The target is a HIT family protein from Bacteroidota: MASIFTKIINGEIPSYKIAENDQYIAILDAFPLVEGHVLVIPKQEVDKIFDLDKETYSGLMDFAYDIAKAIEKAIPCLRVGVAVVGLEVPHVHVHLVPLNSMDDINFKNPKLQLDSTQMYVIAEKIKSSL

The starting antibody Fv, numbered sequentially along its heavy (H:) and light (L:) chains, is: VH: QVQLVQSGAEVKKPGASVKVSCKASGYPFTDLNIHWVRQAPGQGLEYMGWINPENGRTNYAQKFQGRVTMTRDTSISTVYMEVRRLRSDDTAVYYCATGFYYIDVWGQGTLVTVSS VL: DIVMTQSPSSLSASVGDRVTITCRASQNVEIWLHWYQHEPGKAPKLLIYAASRLQGGVTSRFSGSGSGTDFTLTISTLQPEDFATYYCLQGFSSPQTFGGGTKVDIK

The predicted pose of the binder on its target:
């Protein structure tokens, strides 16, 4: 059964897209820890990040770098944190999290509840900074 | 403030068709799928399907395949849901709904009554 | 289609009671299960999304838990305004599918 991210990539489930190319997609996290929490995802469905071949892995991180720079411009933060976990969804995704404290990247925290208008504003801010 | 506004109540005879409209506002229209859900009197909520307004792709629940058609007009930010060959058990309130990742905004509902 | 089995189909409880409603999916839906409250004459209202996340503006008396195939909606302290029918919806696989609903009557 295809992962939730493959369904998003195929247009079955809509997302707040930040950027996309033939190999990678960046979207707002559906359950953001903070405003501007972005997921960077290879279109190839691989469970574990270190099971990617090095070329795909390197390209994923290059894509993430560009997205992180845009987030830093668009979202007030001290820096953008980077994390890969992957225990809930068996499809590689890199978390890009705007940080103002160490606790901002605590996956046990309650997630933000943003409505679609708020999510659109956030996505447009980041996109316009690319 | 995503908002969905549906067309008004309809009364139809068995064998006819009904086309319910759902006008979206408060967001870029092609960015969200529009779902349709109905509830017949005394029954639970029943999922009918979705349309992707960007490309017109649809998915219908098996029960409705062949009788339901969903379309969109991007110039007026509106989707349409048509049920053909109406039967009395198609009497229901029909809702359009939308959201990212999960449905969180609903139209007000459209009562369709099928009676002779 | 993924079949959602919701139980009980109805229940009666007193104000102040703890109420538990369950949903079982015929296939793994991960966390993509949502809970809705539906009152006659109104559109459904989202309470809980992604199994356990409380929708903005919804009272914290509502909570959700579970993943995979087994899910629970809990009302910690039932209030008179909680009279309604509750539905689970899986949003993991197309077509999405509702559970059969649970009508909650206040004694």
């Amino acid at each position: 059964m295809a992962s939730i991210f493959t369904k998003i990539i195929n247009g079955e489930i809509p997302s707040y897209k930040i950027a996309e190319n033939d190999q990678y997609i960046a979207i707002l996290d559906a359950f953001p820890l903070v405003e501007g929490h972005v997921l960077v995802i290879p279109k190839q469905e691989v469970d574990k990040i270190f099971d990617l071949d090095k070329e795909t892995y390197s390209g994923l991180m290059d894509f993430a770098y560009d997205i992180a720079k845009a987030i830093e411009k668009a979202i007030p933060c001290l820096r953008v944190g980077v994390a890969v976990v992957g225990l809930e969804v068996p499809h590689v995704h890199v978390h890009l999290v705007p940080l103002n404290s160490m606790d901002d990247i605590n996956f046990k925290n309650p997630k933000l509840q943003l409505d679609s208008t708020q999510m659109y504003v956030i996505a447009e801010k980041i996109k316009s900074s690319l | 403030q995503v908002q969905l506004v549906q067309s008004g109540a309809e009364v139809k005879k068995p064998g006819a068709s009904v086309k319910v409209s759902c006008k979206a506002s408060g967001y870029p229209f092609t960015d969200l799928n529009i779902h349709w859900v109905r509830q017949a009197p005394g029954q639970g909520l029943e999922y009918m399907g979705w349309i992707n307004p960007e490309n017109g792709r649809t998915n219908y629940a098996q029960k409705f395949q062949g009788r339901v058609t969903m379309t969109r007009d991007t110039s007026i930010s509106t989707v349409y849901m048509e049920v053909r060959r109406l039967r009395s058990d198609d009497t229901a309130v029909y809702y359009c709904a939308t959201g990212f990742y999960y449905i969180d905004v609903w139209g007000q509902g459209t009562l369709v009554t099928v009676s002779s | 289609d993924i079949v959602m089995t919701q139980s009980p189909s109805s229940l009666s409880a007193s104000v102040g009671d703890r109420v538990t409603i369950t949903c079982r999916a015929s296939q793994n839906v991960e966390i993509w299960l949502h809970w809705y409250q539906h009152e006659p004459g109104k559109a459904p209202k989202l309470l809980i999304y992604a199994a356990s996340r409380l929708q903005g503006g919804v009272t914290s008396r509502f909570s959700g838990s579970g993943s995979g195939t087994d899910f629970t909606l809990t009302i910690s302290t039932l209030q008179p305004e909680d009279f309604a029918t509750y539905y689970c919806l899986q949003g993991f696989s197309s077509p999405q599918t509702f559970g059969g609903g649970t009508k909650v009557d206040i004694k």

Every structure and binding outcome here is computed rather than measured.

Is complex formation favoured or disfavoured by H:Y101T/L:A50I? These edits sit in CDR-H3 and CDR-L2 of our template, the best design so far. For now that is the starting Fv, which has no reliable placement on the target and so no contacts to read. Disfavoured, the prediction says. Trading an aromatic ring for threonine and enlarging an alanine leaves the placement uncertain, and the template stays.

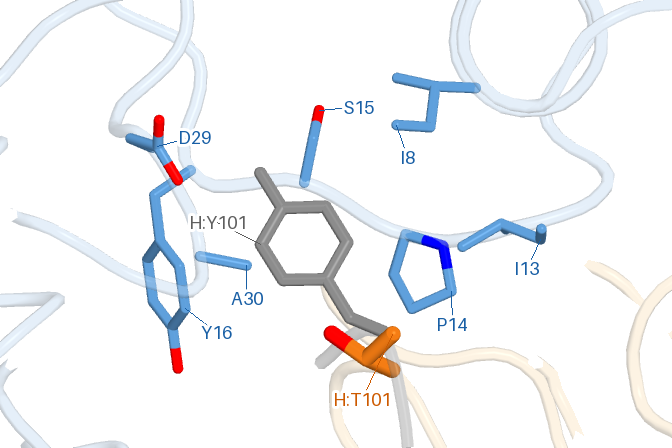
H:Y101T, with the old side chain in gray, the new one in orange, and target residues including I8, P14 and Y16 in blue. Here and below, any dashes link polar atoms that lie close in one sampled model; the text goes by what most predictions agree on, which may be fewer bonds.

How would you sum up the effect of L:R53Y/L:S94Y, which puts tyrosines in CDR-L2 and CDR-L3? Reduced predicted binding. Tyrosine can both pack and hydrogen-bond, but no dependable complex emerges, and we keep neither edit.

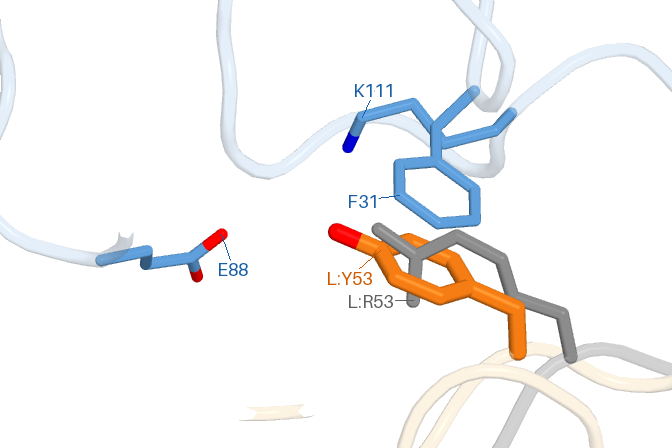
L:R53Y with target residues F31, E88 and K111.

What happens to affinity when H:N33A removes an amide from CDR-H1? Predicted affinity falls. As this edit comes alone, we can infer that the asparagine offers something alanine cannot, perhaps hydrogen bonds, though neither model is firm enough to show them.

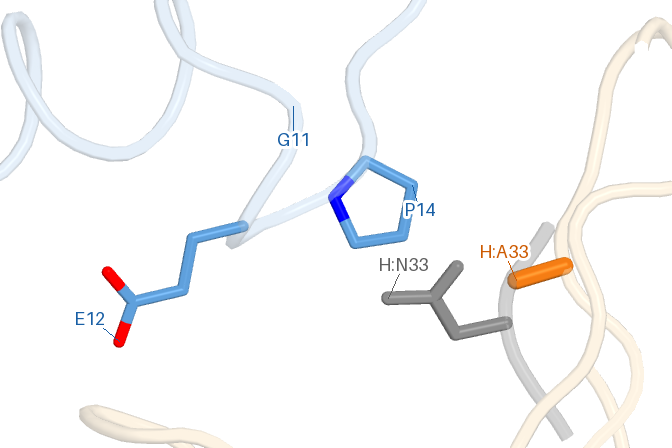
H:N33A with target residues G11, E12 and P14.

Is L:W32Y/L:S94K better, worse or a tie? It shrinks a CDR-L1 aromatic and adds a positive charge to CDR-L3. Worse, as computed. The binding mode is still unresolved, and either edit could be responsible.

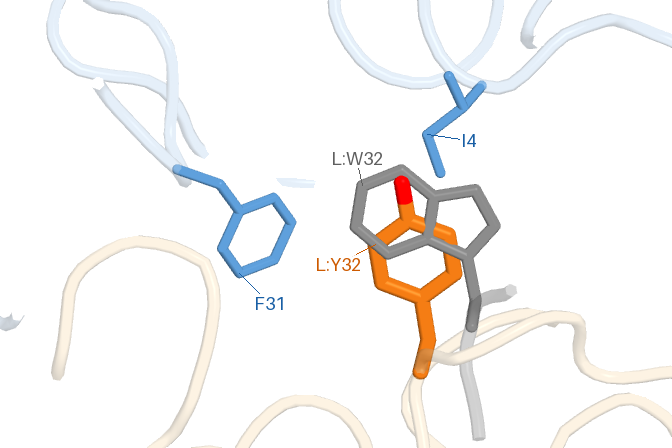
L:W32Y with target residues I4 and F31.

Will the target be bound less tightly after H:Y101T/L:Q55R, which pairs the CDR-H3 threonine with an arginine in CDR-L2? Yes, less tightly, in the prediction. Both designs with H:Y101T lose ground, hinting that the tyrosine matters, but neither isolates it or gives trustworthy contacts.

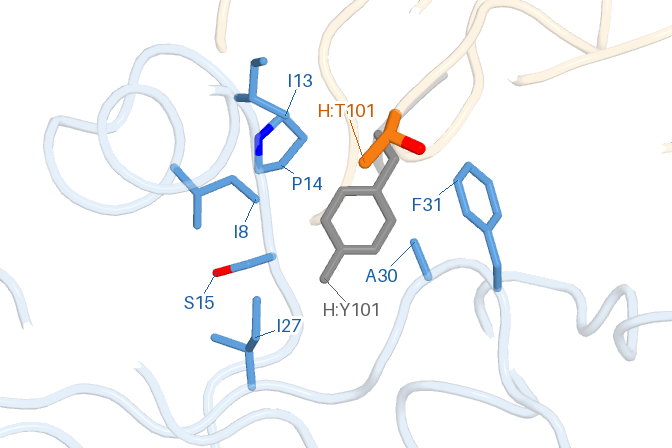
H:Y101T with target residues including I8, P14, A30 and F31.

Does L:E30P/L:Y49W, with a rigid proline in CDR-L1 and a larger ring in the framework, favour or disfavour the complex? It is predicted to disfavour it. Loop strain or crowding is conceivable, but there is no settled structure to check.

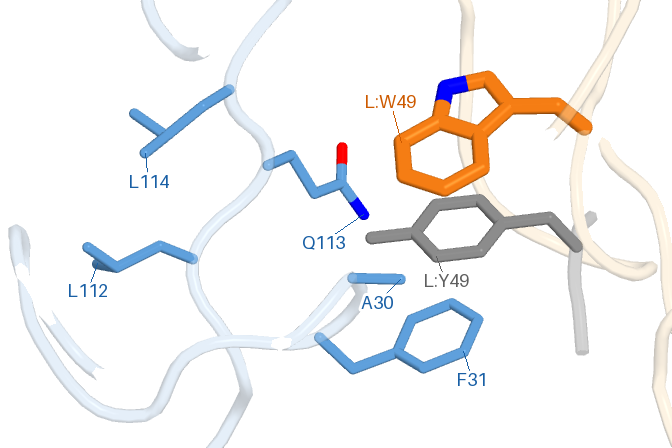
L:Y49W with target residues including A30, F31 and Q113.

What is the consequence of L:W32I, which swaps the CDR-L1 tryptophan for a branched aliphatic side chain? Reduced binding is expected. The placement stays doubtful, but this lone edit suggests that being hydrophobic is not enough here, and that size or flatness counts.

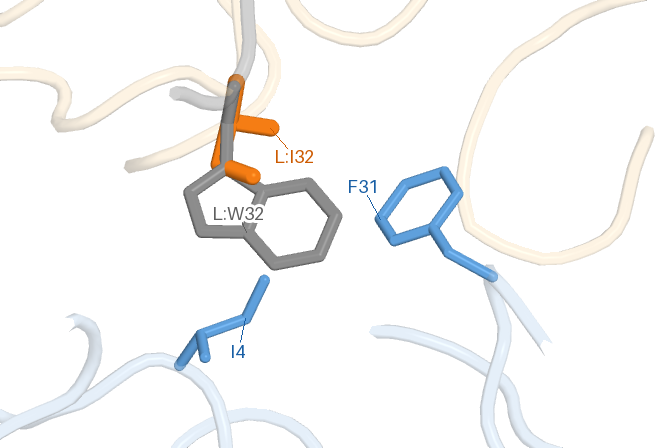
L:W32I with target residues I4 and F31.

Where does affinity go when L:E30K/L:R53E reverses one charge in CDR-L1 and another in CDR-L2? Computed affinity falls. With two opposite reversals and no credible docking, we learn little about which charge either site prefers.

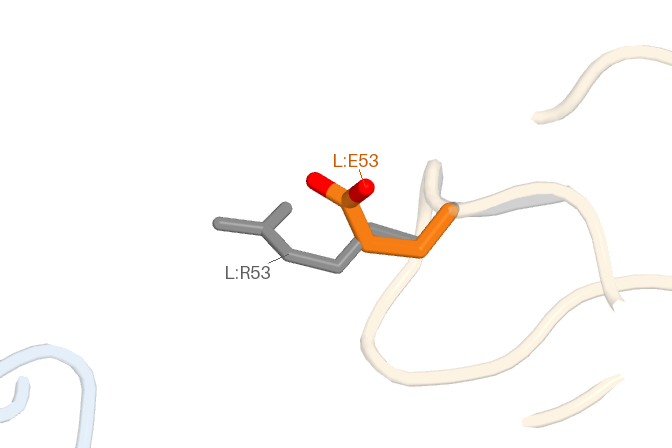
L:R53E, with the old binder laid onto the new pose and no target residue near enough to draw.

Would you call H:L32I/L:W32F better, worse or a tie? It moves a side-chain branch in CDR-H1 and puts a smaller ring in CDR-L1. Worse, by prediction. Both edits look conservative, and the model is too uncertain to explain their cost.

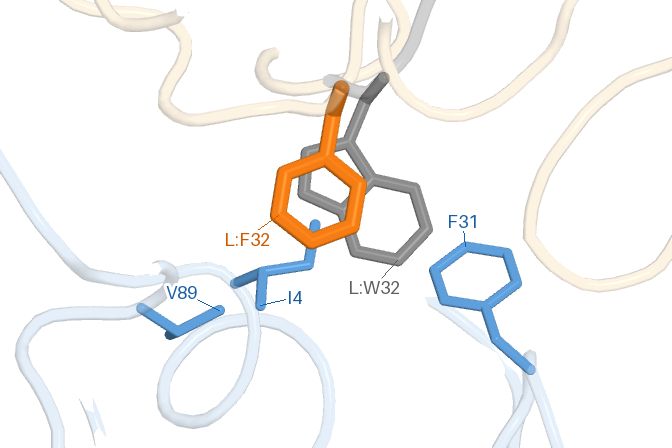
L:W32F with target residues I4, F31 and V89.

Is the target held less tightly after H:D31Y/L:W32F, where the same phenylalanine accompanies an acid-to-aromatic swap in CDR-H1? Yes, less tightly, as modelled, and again without a clear binding mode. Every design replacing L:W32 has fallen behind, which suggests its broad ring is useful.

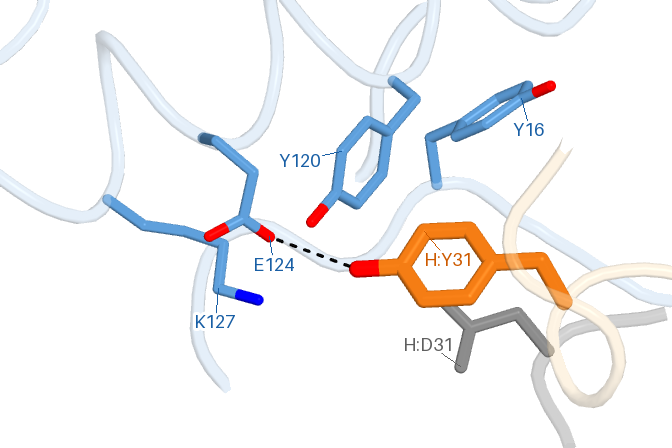
H:D31Y with target residues Y16, Y120, E124 and K127.

Is complex formation favoured or disfavoured by H:P28T/L:R53F? The template is still the starting Fv, so neither the CDR-H1 proline nor the CDR-L2 arginine has contacts we can name. Strongly favoured, in the prediction, and this design becomes the template.

Now we have an interface to read. H:T28 hydrogen-bonds to target Y120 through both backbone and side chain, while L:F53 lies against target F31, K111 and Q113. Threonine supplies a backbone NH and a hydroxyl, both of which proline lacks. Phenylalanine plausibly suits an aromatic neighbour, and it removes a positive charge near a lysine. The edits arrive together, so we cannot divide the credit.

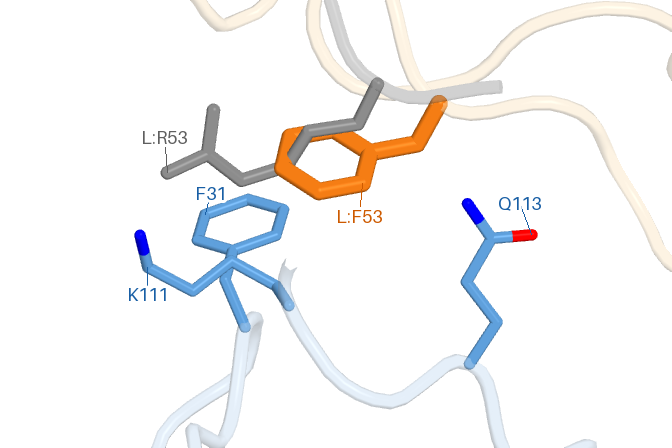
L:R53F with target residues F31, K111 and Q113.

How would you summarise H:F100Y, which adds a hydroxyl to a CDR-H3 ring resting on target S15, Y16 and Y120? Enhanced predicted binding, and the edit joins the template. The tyrosine still packs against target S15 and Y16, but no longer Y120, and shows no new hydrogen bond. The contacts do not explain the gain, though a polar tip may suit a partly exposed site.

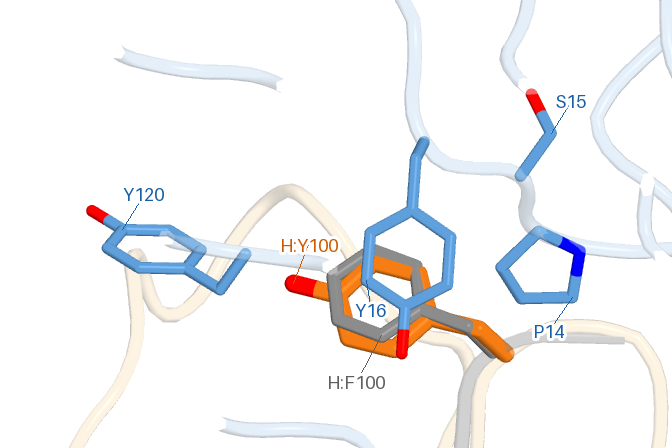
H:F100Y with target residues P14, S15, Y16 and Y120.

What happens to affinity with L:G91Q/L:Q96R in CDR-L3? The glycine just grazes target I13, and the glutamine has no lasting contact. Predicted affinity falls, so the template stands.

L:Q91 only brushes target K7 and I13, and L:R96 does the same to E12 and I13. Elsewhere H:Y101 gains a hydrogen bond to the backbone of target Y16, but L:F92 loses its packing against target I4, and the L:S94 backbone loses its bond to target E12. The added bulk probably displaces the loop while offering little in return.

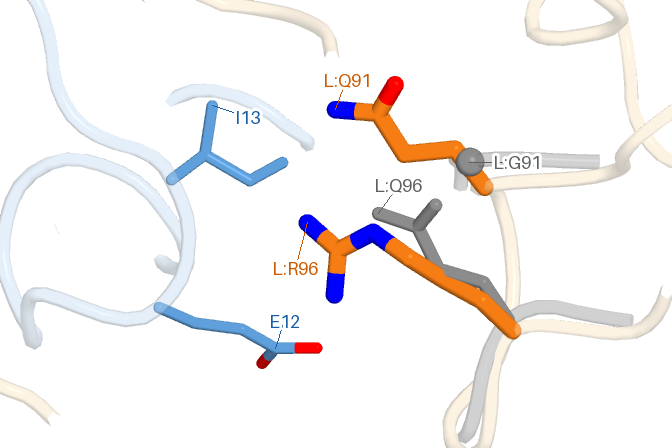
L:G91Q/L:Q96R with target residues E12 and I13.

Better, worse or a tie for H:Y102W/L:S93D? The CDR-H3 tyrosine has no consistent partner, and the CDR-L3 serine only skims target K7 and E12. Better, as computed, and both edits enter the template.

H:W102 packs against target A30 and F31, presumably because the larger ring reaches further. L:D93 forms a salt bridge with target K7, although it also sits near the like-charged E12, to which L:S94 loses its hydrogen bonds. The gains appear to outweigh these costs, but neither edit is tested alone.

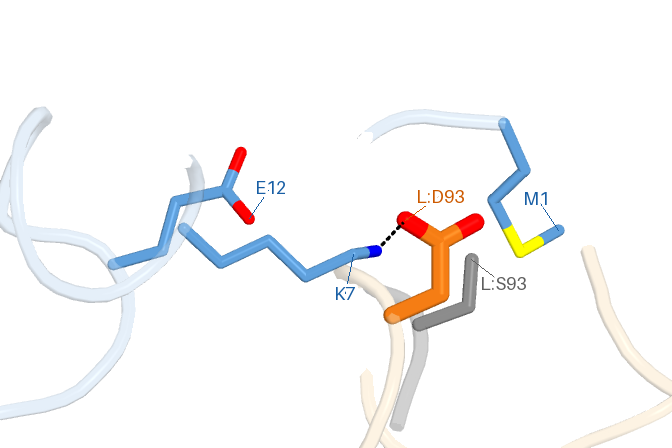
L:S93D with target residues M1, K7 and E12.

Will the target be bound less tightly after L:F53Y, at the CDR-L2 ring that meets target F31, K111 and Q113? No, about equally tightly, the prediction says, and the template keeps phenylalanine. Tyrosine retains the contacts with target F31 and K111 but drops Q113. The shared ring seems to do the work, with no net benefit from the hydroxyl.

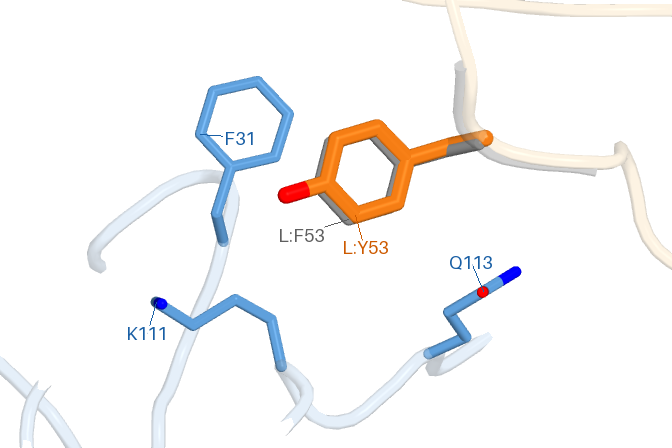
L:F53Y with target residues F31, K111 and Q113.

Is the complex favoured or disfavoured by H:N33S/H:Y100H? In CDR-H1, the asparagine hydrogen-bonds to the backbone of target G11 and E12 and leans on P14. In CDR-H3, the tyrosine covers target S15 and Y16. Strongly disfavoured, as modelled, and neither edit is kept.

H:S33 holds only the bond to target G11. H:H100 keeps its packing partners and adds a hydrogen bond to target Y16. Meanwhile L:S94 regains its backbone bond to target E12, and L:F92 stops packing against target K7. Serine may be too short to do the asparagine's job, which would fit the loss with H:N33A, but histidine could share the blame.

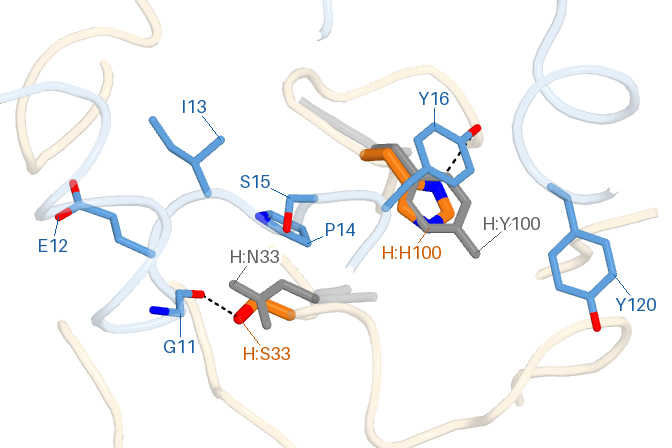
H:N33S/H:Y100H with target residues including G11, E12, P14 and Y16.

What does H:Y101P/H:W102H in CDR-H3 mean for binding? H:Y101 nestles among target I8, S15, Y16 and A30, hydrogen-bonds to the backbone of L28, and pairs backbone to backbone with P14. H:W102 rests on target A30 and F31. Greatly reduced predicted binding, and the template is unchanged.

The Fv can no longer be placed with confidence. Proline removes the aromatic ring, its hydroxyl and the backbone NH, while histidine offers less nonpolar surface than tryptophan. Together they probably dismantle the centre of the interface.

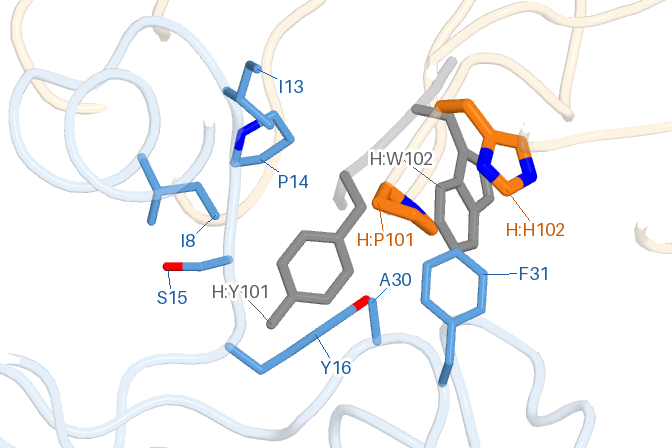
H:Y101P/H:W102H with target residues including I8, P14, Y16, A30 and F31.

The best design overall carries H:P28T/H:F100Y/H:Y102W/L:R53F/L:S93D and is predicted to bind far better than the start, with a confidently modelled interface: VH: QVQLVQSGAEVKKPGASVKVSCKASGYTFTDLNIHWVRQAPGQGLEYMGWINPENGRTNYAQKFQGRVTMTRDTSISTVYMEVRRLRSDDTAVYYCATGYYWIDVWGQGTLVTVSS VL: DIVMTQSPSSLSASVGDRVTITCRASQNVEIWLHWYQHEPGKAPKLLIYAASFLQGGVTSRFSGSGSGTDFTLTISTLQPEDFATYYCLQGFDSPQTFGGGTKVDIK

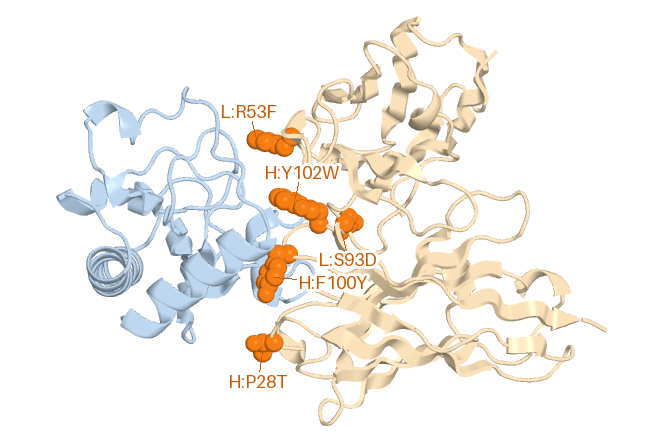
The whole final complex, with the target in pale blue, the binder in pale orange and the side chains that differ from the start as orange spheres.

So what does this target want from a binder? The predictions favour aromatic and nonpolar side chains around target F31, supplied by H:W102, L:I31, L:W32, L:Y49, L:A50 and L:F53, with tyrosine serving about equally at the last position. They favour tyrosines, H:Y100 and H:Y101, against target S15 and Y16, and the amide of H:N33 along the backbone of target G11 and E12. Around these, H:L32 meets target P14, H:W50 meets target E12, and H:R57 bonds to the backbone of target N10.

Near the target's N-terminus, the favoured design lays the ring of L:F92 over target M1, I4 and K7, and pairs the acid of L:D93 with that lysine. H:T28 is retained, although its bonds to target Y120 are not among the final contacts.

The predictions argue against shortening H:N33 or replacing L:W32. On the evidence of paired edits only, they also discourage removing the ring of H:Y101 and crowding CDR-L3 at L:G91 and L:Q96.